A tyrosine on a loop, flanked in the binding site by leucines and glutamates, is the landmark of this target, an MGMT family protein from Bacillota. The binder was a 114-residue nanobody, with residues numbered sequentially here rather than by an antibody scheme. All structures and outcomes were computed, and no affinity was measured.

Target sequence: MEPKNPSEPSFAQRVEEALLQVPPGRVVTYGGLALLAGRPRAARAVGMLMARNPYGELLPCHRVVSASGELSSRSFRQEQARRLRAEGVEVVDFHVDLSRYGWDGRSRS

Starting nanobody: QVQLVETGGGLVQPGGSLRLSCTASGFTFSLYSMTWYRQAPGKQRELVAVISRGGNNQNYTDSVRGRFTISRDNTKNMVYLQMNSLKPEDTAVYYCNVLSSDSWGQGTQVTVSS

Co-folded model of the target and the binder:
Amino acid sequence: MEPKNPSEPSFAQRVEEALLQVPPGRVVTYGGLALLAGRPRAARAVGMLMARNPYGELLPCHRVVSASGELSSRSFRQEQARRLRAEGVEVVDFHVDLSRYGWDGRSRS
Amino acid sequence: QVQLVETGGGLVQPGGSLRLSCTASGFTFSLYSMTWYRQAPGKQRELVAVISRGGNNQNYTDSVRGRFTISRDNTKNMVYLQMNSLKPEDTAVYYCNVLSSDSWGQGTQVTVSS
């Protein structure tokens, strides 16, 4: 059971915090978010959290892609591509080059 | 136990400004992203702004973007909402909260009326 108000954030809260930090023009994978949230093998759990996202546009879920760089479900991927392109991300055939646009959790200074 | 105390609400004319404050206690504030929600009469509570635990990342719903600014002070365990260019549609009880939490304070009433 994930604690609601503990001394430490829950896994869901850590995923959401990591997602909020992904900068415009960068993407992260489901597995990358799981790693940043401290459960590196929990990519499927991250996917379930993203599918149930109650925060809509306030969390940048459009910046989350598969391990191959493929965009989300067919019903969202056109909107996702538009949002990514508006941030300067090149999207080709609903695919993003992770070597160019992948974010590893580090801030640039 | 988590306590959240919202202050700074009031009656203001359209186009006016208010600054809301939220004092947080009972948890390690600096480890959590914080939110502001609002609830208008007869409507469901809606999220309006979020800020990352370090304060460096913020986001807003479209209806308030460009008018509201969320900020935080981790040394004082406080989160703020600066509300500018207020409209009658912003009339609501405003609540702060921890992201992905259901622990609520009493809220603070904001009324925008001529």
């Amino acid at each position: 059971m994930e604690p609601k108000n503990p001394s430490e954030p829950s896994f869901a809260q850590r995923v959401e915090e990591a997602l909020l930090q992904v900068p415009p023009g960068r993407v992260v994978t489901y597995g990358g978010l799981a790693l940043l949230a401290g459960r590196p093998r929990a990519a499927r759990a991250v996917g379930m959290l993203m599918a149930r996202n109650p925060y809509g546009e306030l969390l940048p879920c459009h910046r989350v892609v598969s391990a191959s760089g493929e965009l989300s479900s067919r019903s969202f991927r056109q909107e996702q591509a538009r949002r990514l392109r508006a941030e300067g991300v090149e999207v080709v055939d609903f695919h993003v080059d992770l070597s160019r646009y992948g974010w590893d959790g580090r801030s640039r200074s | 136990q988590v306590q959240l105390v919202e202050t700074g609400g009031g009656l203001v004319q359209p186009g006016g400004s208010l600054r809301l404050s939220c004092t947080a206690s009972g948890f390690t504030f600096s480890l959590y992203s914080m939110t502001w929600y609002r609830q208008a009469p007869g409507k469901q509570r809606e999220l309006v702004a979020v800020i990352s635990r370090g304060g460096n990342n913020q986001n807003y719903t479209d209806s308030v973007r460009g008018r509201f600014t969320i900020s935080r002070d981790n040394t004082k365990n406080m989160v703020y909402l600066q509300m500018n260019s207020l409209k009658p549609e912003d009339t609501a009880v405003y609540y702060c909260n921890v992201l992905s939490s259901d622990s609520w304070g009493q809220g603070t009433q904001v009324t925008v009326s001529s």

In the starting model, the binder's CDR3 met that tyrosine, Tyr55, along with Gln13 and Glu16 on a target helix. CDR1 lay against the target loop from Pro6 to Pro9, while CDR2 and nearby framework covered the target's Glu17, Leu20, Gln21 and Leu58.

## Round 1: S101R

S101R likely disfavored complex formation. The binder's Ser101, in CDR3, had no steady contact, and arginine only grazed the target's Lys4. Bringing two positive charges together may have hurt, though so faint a contact is thin evidence.

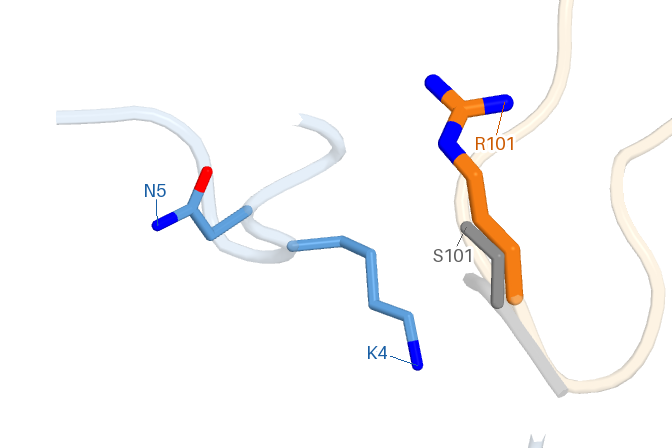
S101R near the target's Lys4 and Asn5, with the old side chain gray, the new one orange and target residues blue. The close-ups each come from a single predicted structure, whose polar contacts are dashed; only those that persist from model to model count as bonds in the text.

## Round 2: I51F/S100R

In the I51F/S100R variant, the predicted interaction was greatly weakened. The binder's Ser100 had hydrogen-bonded to the target's Glu16 and Tyr55. Arginine formed a salt bridge with Glu16 and packed on Ala12 and Gln13, but gave up Tyr55. In CDR2, Phe51 lost isoleucine's light touch on the target's Leu20, and CDR1 shed several contacts. Either mutation could be responsible.

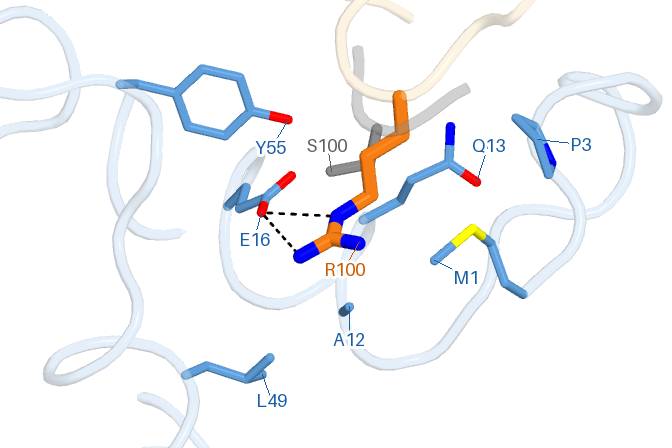
S100R with the target's Ala12, Gln13, Glu16 and Tyr55.

## Round 3: V98A

With V98A, the binder appeared in the model to bind less tightly. Both side chains at this CDR3 position merely brushed the target's Gln13, so the contacts do not explain the loss. Valine may support the loop's shape.

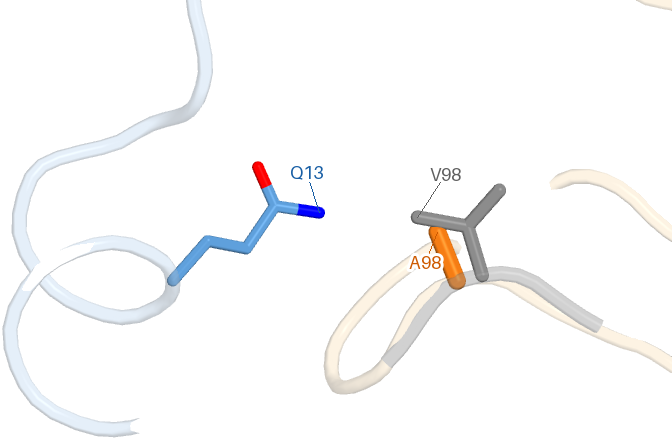
V98A beside the target's Gln13.

## Round 4: V98E

The V98E variant's predicted affinity sank below that of the best design so far. Glutamate also just brushed the target's Gln13. The binder's Leu99 gained packing on the target's Leu59, but its Ser100 lost the backbone hydrogen bond to Tyr55, again suggesting that valine helps position CDR3.

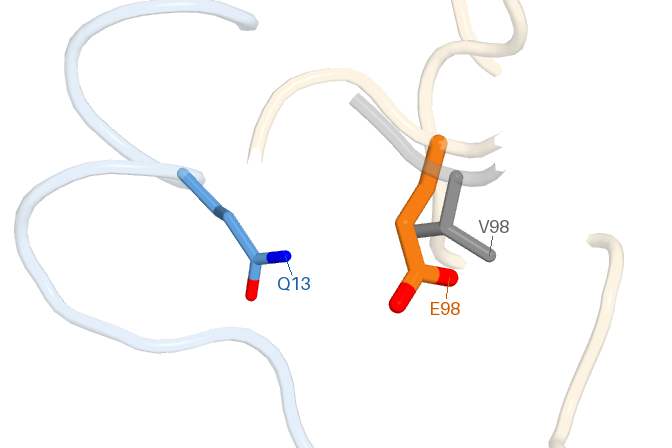
V98E beside the target's Gln13.

## Round 5: Y32F/V50E

The computed outcome for Y32F/V50E was a large loss. The variant could not be placed reliably on the target, so its contacts are unknown. The binder's Tyr32 had packed on the target's Glu8, Pro9 and Gln13 and hydrogen-bonded to the backbone of Pro6 and Glu8. Its Val50 had rested on the target's Leu20 and Leu58. Burying a carboxylate against two leucines is the likelier culprit, although the mutations were not separated.

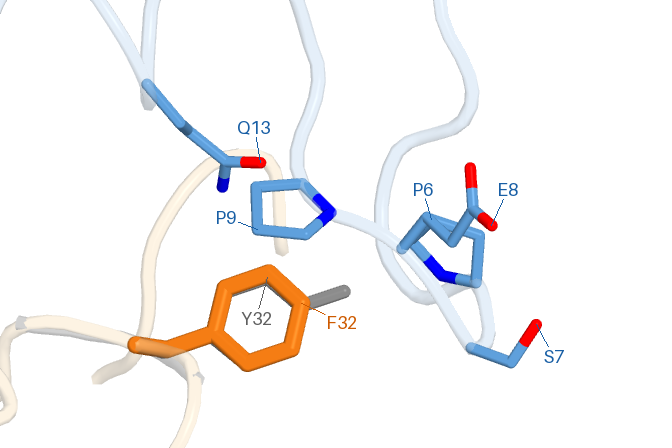
Y32F, laid onto the earlier design's pose, with target residues Pro6 to Pro9 and Gln13.

## Round 6: S100N

S100N likely favored complex formation. Like serine, the binder's new asparagine hydrogen-bonded to the target's Glu16 and, through its backbone, to Tyr55. It added packing on Glu16 and a backbone hydrogen bond to Gln13. A slightly longer, still neutral polar side chain seems to fit this spot better. The mutation was carried forward.

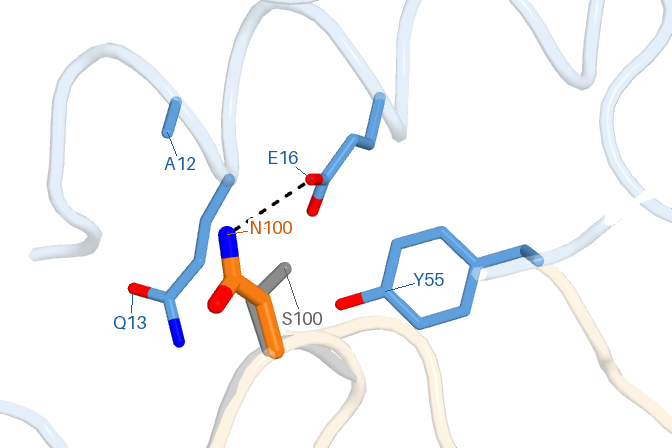
S100N with the target's Ala12, Gln13, Glu16 and Tyr55.

## Round 7: S101D

In the S101D variant, the modelled interaction was weakened. The binder's Ser101 had grazed the target's Glu2, and aspartate grazed Gln13 instead. Farther off, the binder's Asn57 stopped packing on the target's Leu20. Since both charges had now lost here, simple repulsion is an incomplete explanation, and serine may just suit the loop.

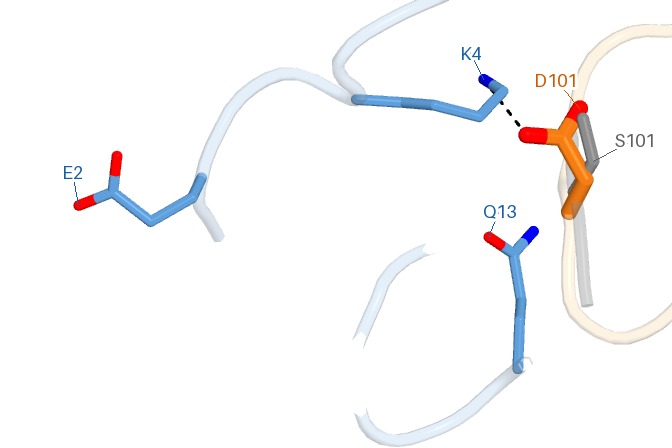
S101D with the target's Glu2, Lys4 and Gln13.

## Round 8: L31S/S33A

With L31S/S33A, the binder was predicted to bind more tightly. In CDR1, Ser31 packed on the target's Pro9 as leucine had. Ala33 gave up serine's hydrogen bond to the target's Glu17, leaving only light contact with Glu17 and Leu20. That bond was evidently dispensable, but the contacts do not account for the gain or show which mutation earned it. Both were kept.

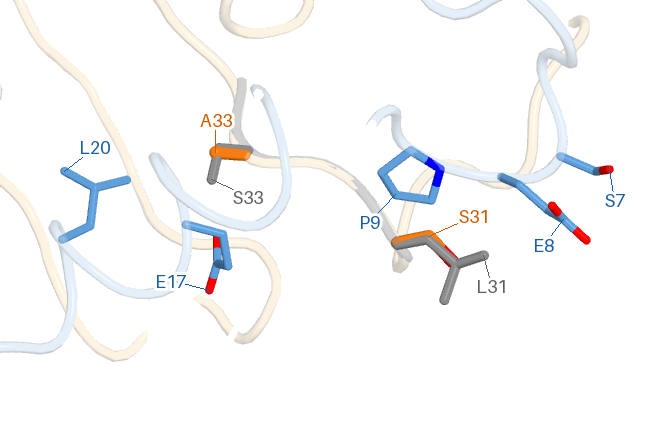
L31S/S33A with the target's Pro9, Glu17 and Leu20.

## Round 9: S52K

The S52K variant's affinity probably fell far below that of the best design so far. The binder's Ser52, in CDR2, had sat just within reach of the target's Glu17 and Leu20. Lysine might have paired with the glutamate, yet no dependable pose emerged. Perhaps the space is too tight for a long side chain.

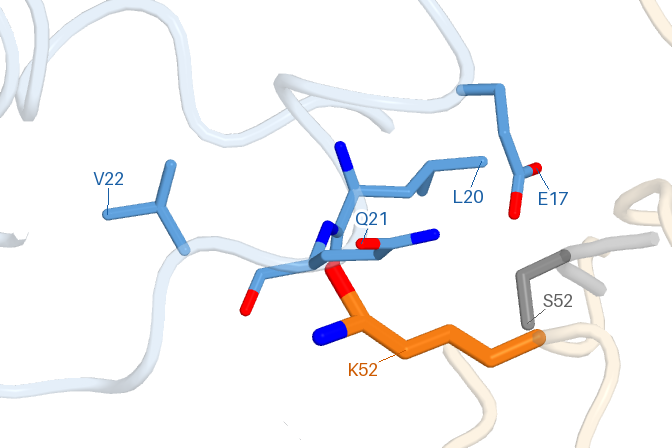
S52K with the target's Glu17, Leu20, Gln21 and Val22.

## Round 10: Y32Q

For Y32Q, the predicted result was a large loss. The binder's tyrosine had packed on the target's Pro6, Glu8, Pro9 and Gln13 and hydrogen-bonded to the Glu8 backbone. Glutamine only skimmed the last three and made no such bond. Prolines pack well against aromatic rings, and a flexible amide probably could not replace that flat surface.

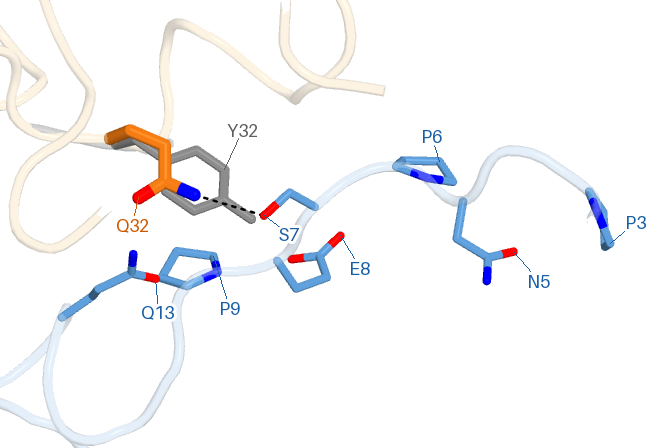
Y32Q with the target's Pro6, Glu8, Pro9 and Gln13.

## Round 11: S31V/D102V

S31V/D102V likely disfavored complex formation strongly. The binder's Val31 still packed on the target's Pro9, although its neighbor Tyr32 lost packing on Glu8. In CDR3, Asp102 had packed on the target's Glu2 and made a backbone hydrogen bond to it, despite their like charges. Valine removed the repulsion but also the contact. Either change may have mattered.

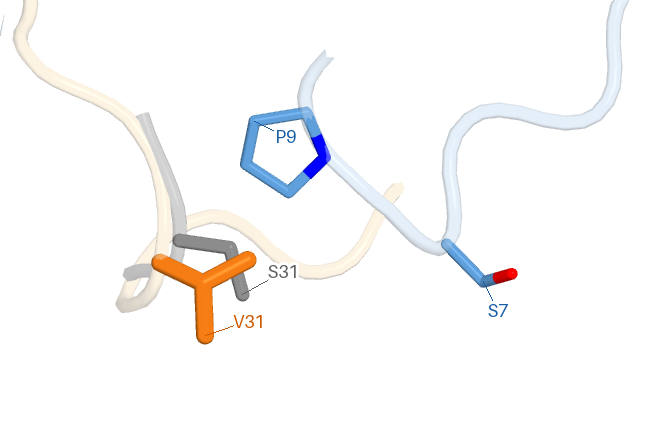
S31V with the target's Ser7 and Pro9.

## Round 12: L99Y

In the L99Y variant, the computed interaction was much weaker. The binder's Leu99 had packed on the target's Tyr55 and made a backbone hydrogen bond to Gln13. Tyrosine kept both and added packing and a hydrogen bond with Glu16, while the binder's Asn100 lost its own packing there. The ring may have crowded its neighbor, but the contacts hardly explain so large a drop.

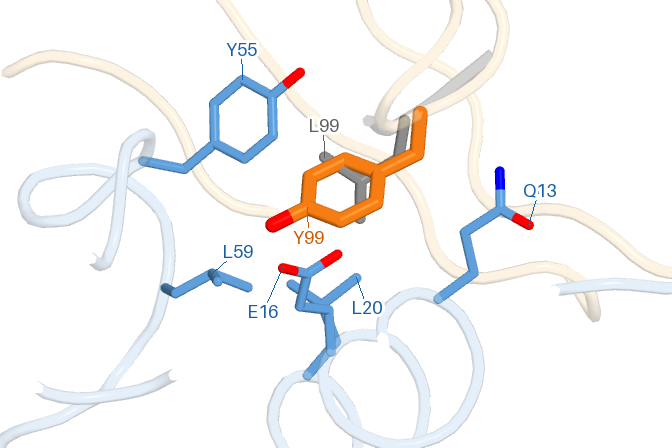
L99Y with the target's Gln13, Glu16, Leu20 and Tyr55.

## Round 13: Y32W/N100W

With Y32W/N100W, the binder was expected to bind far less tightly. The model gave no trustworthy arrangement of the complex. The binder's Tyr32 had fitted against the target's proline loop, and its Asn100 had hydrogen-bonded to Gln13, Glu16 and Tyr55. Tryptophan could plausibly overfill either site.

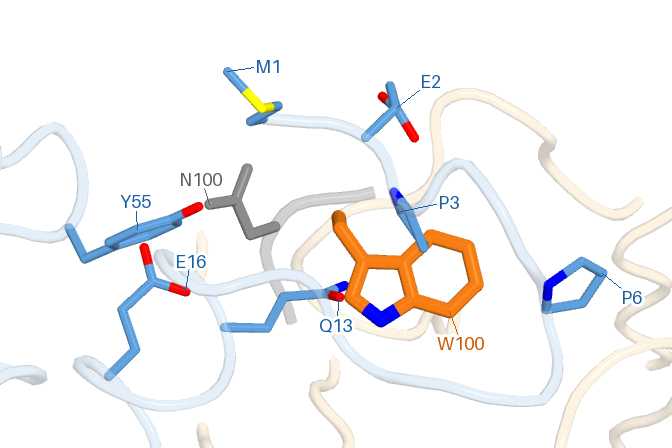
N100W, laid onto the earlier design's pose, with the target's Gln13, Glu16 and Tyr55.

## Round 14: N57T/S101L

The N57T/S101L variant's predicted affinity dropped well below that of the best design so far. In CDR2, Asn57 had packed on the target's Leu20 and Gln21. Threonine kept Leu20 and hydrogen-bonded to Gln21, as did the binder's Asn56. Leu101 traded a faint contact with the target's Glu2 for one with Gln13. Nothing there looks costly. Earlier losses at position 101 cast suspicion on leucine without proving the case.

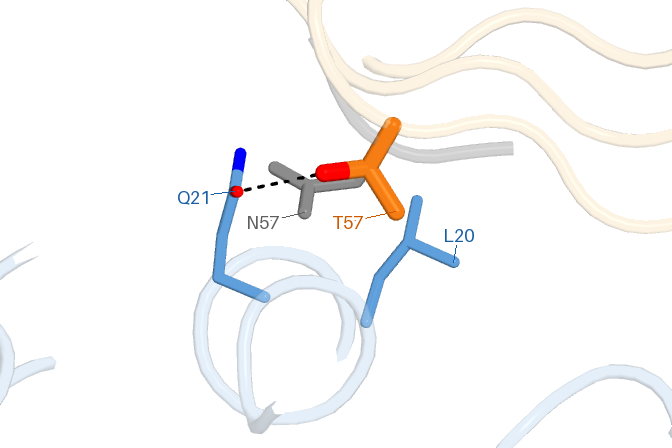
N57T with the target's Leu20 and Gln21.

## Round 15: Y32F/N57V

The modelled outcome for Y32F/N57V was a gain. The binder's Phe32 lost the hydrogen bond to the target's Glu8 backbone but retained packing on Pro6, Glu8, Pro9 and Gln13. Val57 kept the target's Leu20 and Gln21 and also reached Arg108. Elsewhere, the binder's Thr28 gained a backbone-to-backbone hydrogen bond with Pro6 and packing on Ser7, and its Asn56 bonded to Gln21.

Both mutations were carried forward and share the credit. The ring at position 32 seems to matter more than the hydroxyl, which further implicates V50E in round 5.

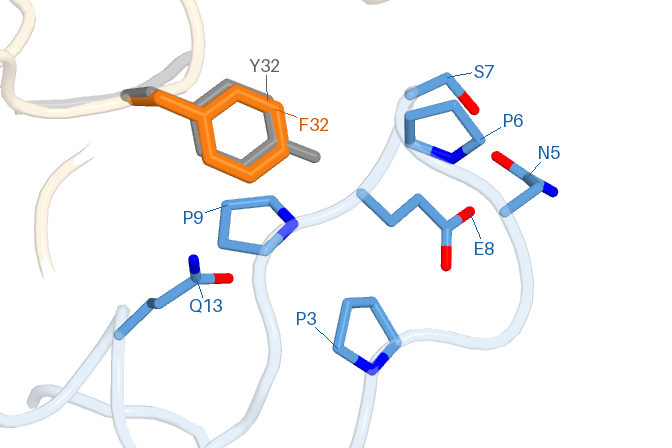
Y32F with the target's Pro6, Glu8, Pro9 and Gln13.

## Round 16: T28H/S52T

T28H/S52T likely left complex formation about the same, and was not kept. The binder's His28 preserved threonine's packing on the target's Ser7 and its bond to Pro6, which needs only backbone atoms. Thr52 packed more firmly than serine on the target's Glu17 and Leu20, but the binder's Val57 lost Leu20, so the changes may have cancelled.

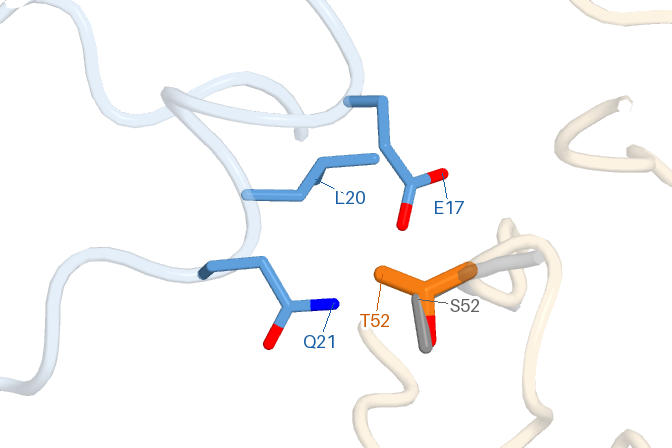
S52T with the target's Glu17, Leu20 and Gln21.

## Round 17: S52D

In the S52D variant, the predicted interaction was weakened. Where the binder's serine had made only light contacts, aspartate packed on the target's Leu20 and Gln21 and hydrogen-bonded to Gln21, but sat close to the like-charged Glu17. The binder's Asn56 lost its bond to Gln21, and its Val57 lost Gln21 and Arg108. Taken with lysine and threonine, this suggests that position 52 prefers something small and neutral.

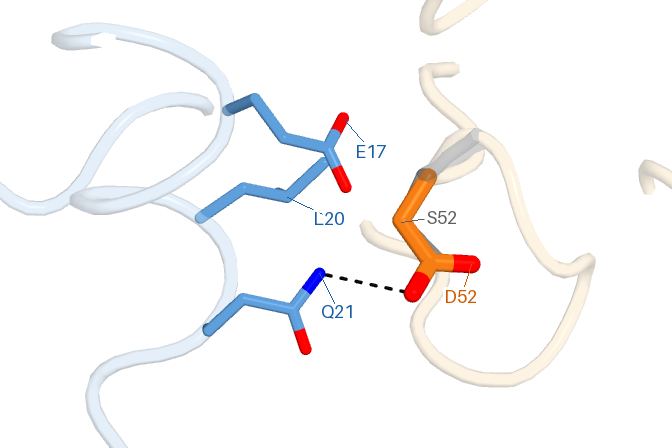
S52D with the target's Glu17, Leu20 and Gln21.

## Round 18: L99M/N100M

With L99M/N100M, the binder appeared in the model to bind less tightly. Met99 kept leucine's contacts and added packing on the target's Glu16 and Leu20. Met100 packed on the target's Gln13, Glu16 and Tyr55 and kept the backbone bond to Tyr55, but lost asparagine's hydrogen bonds to Gln13 and Glu16. Extra packing may not have repaid those bonds, though neither mutation was tried alone.

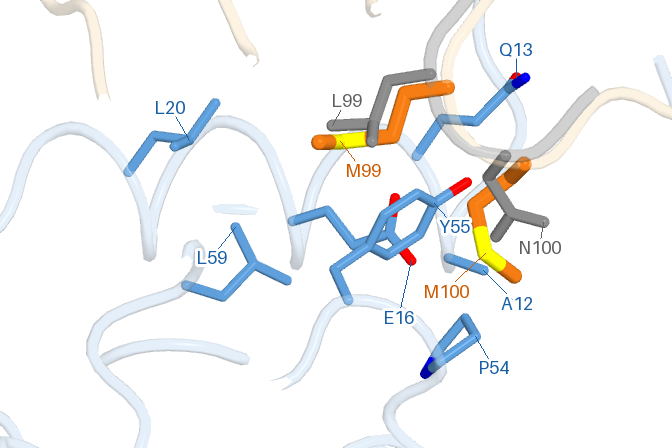
L99M/N100M with the target's Gln13, Glu16, Leu20 and Tyr55.

## What the target wants

The best design came from round 15 and carried L31S/Y32F/S33A/N57V/S100N. It was predicted to bind far better than the starting nanobody, with a confidently modelled interface.

Final nanobody: QVQLVETGGGLVQPGGSLRLSCTASGFTFSSFAMTWYRQAPGKQRELVAVISRGGNVQNYTDSVRGRFTISRDNTKNMVYLQMNSLKPEDTAVYYCNVLNSDSWGQGTQVTVSS

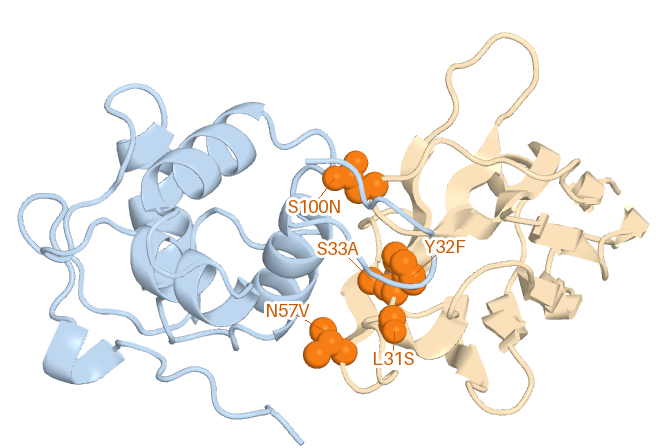
The final complex, with the target pale blue, the binder pale orange and side chains that differ from the start as orange spheres.

The predictions favor three areas of contact. Against the target's Pro6, Pro9 and Gln13, they favor a six-membered aromatic ring at binder position 32, supported by the backbone at 28 and small residues at 31 and 33. At the target's Gln13, Glu16 and Tyr55, they favor leucine at binder position 99 and a compact, neutral hydrogen bonder at 100, where asparagine gave the only gain traceable to one mutation. Over the target's Leu20 and Leu58, they favor aliphatic side chains at binder positions 47, 50 and 57, with Arg53, Asn56 and Asn59 hydrogen-bonding to the target's Glu17, Gln21 and Leu58 backbone, respectively.

The predictions argue against charge at binder position 52 and probably 50, against bulky replacements at 99 and probably 100, and against replacing Val98 or Ser101, little as those two touch the target. Although the site is rich in glutamates, no variant that added a positive charge was predicted to bind better.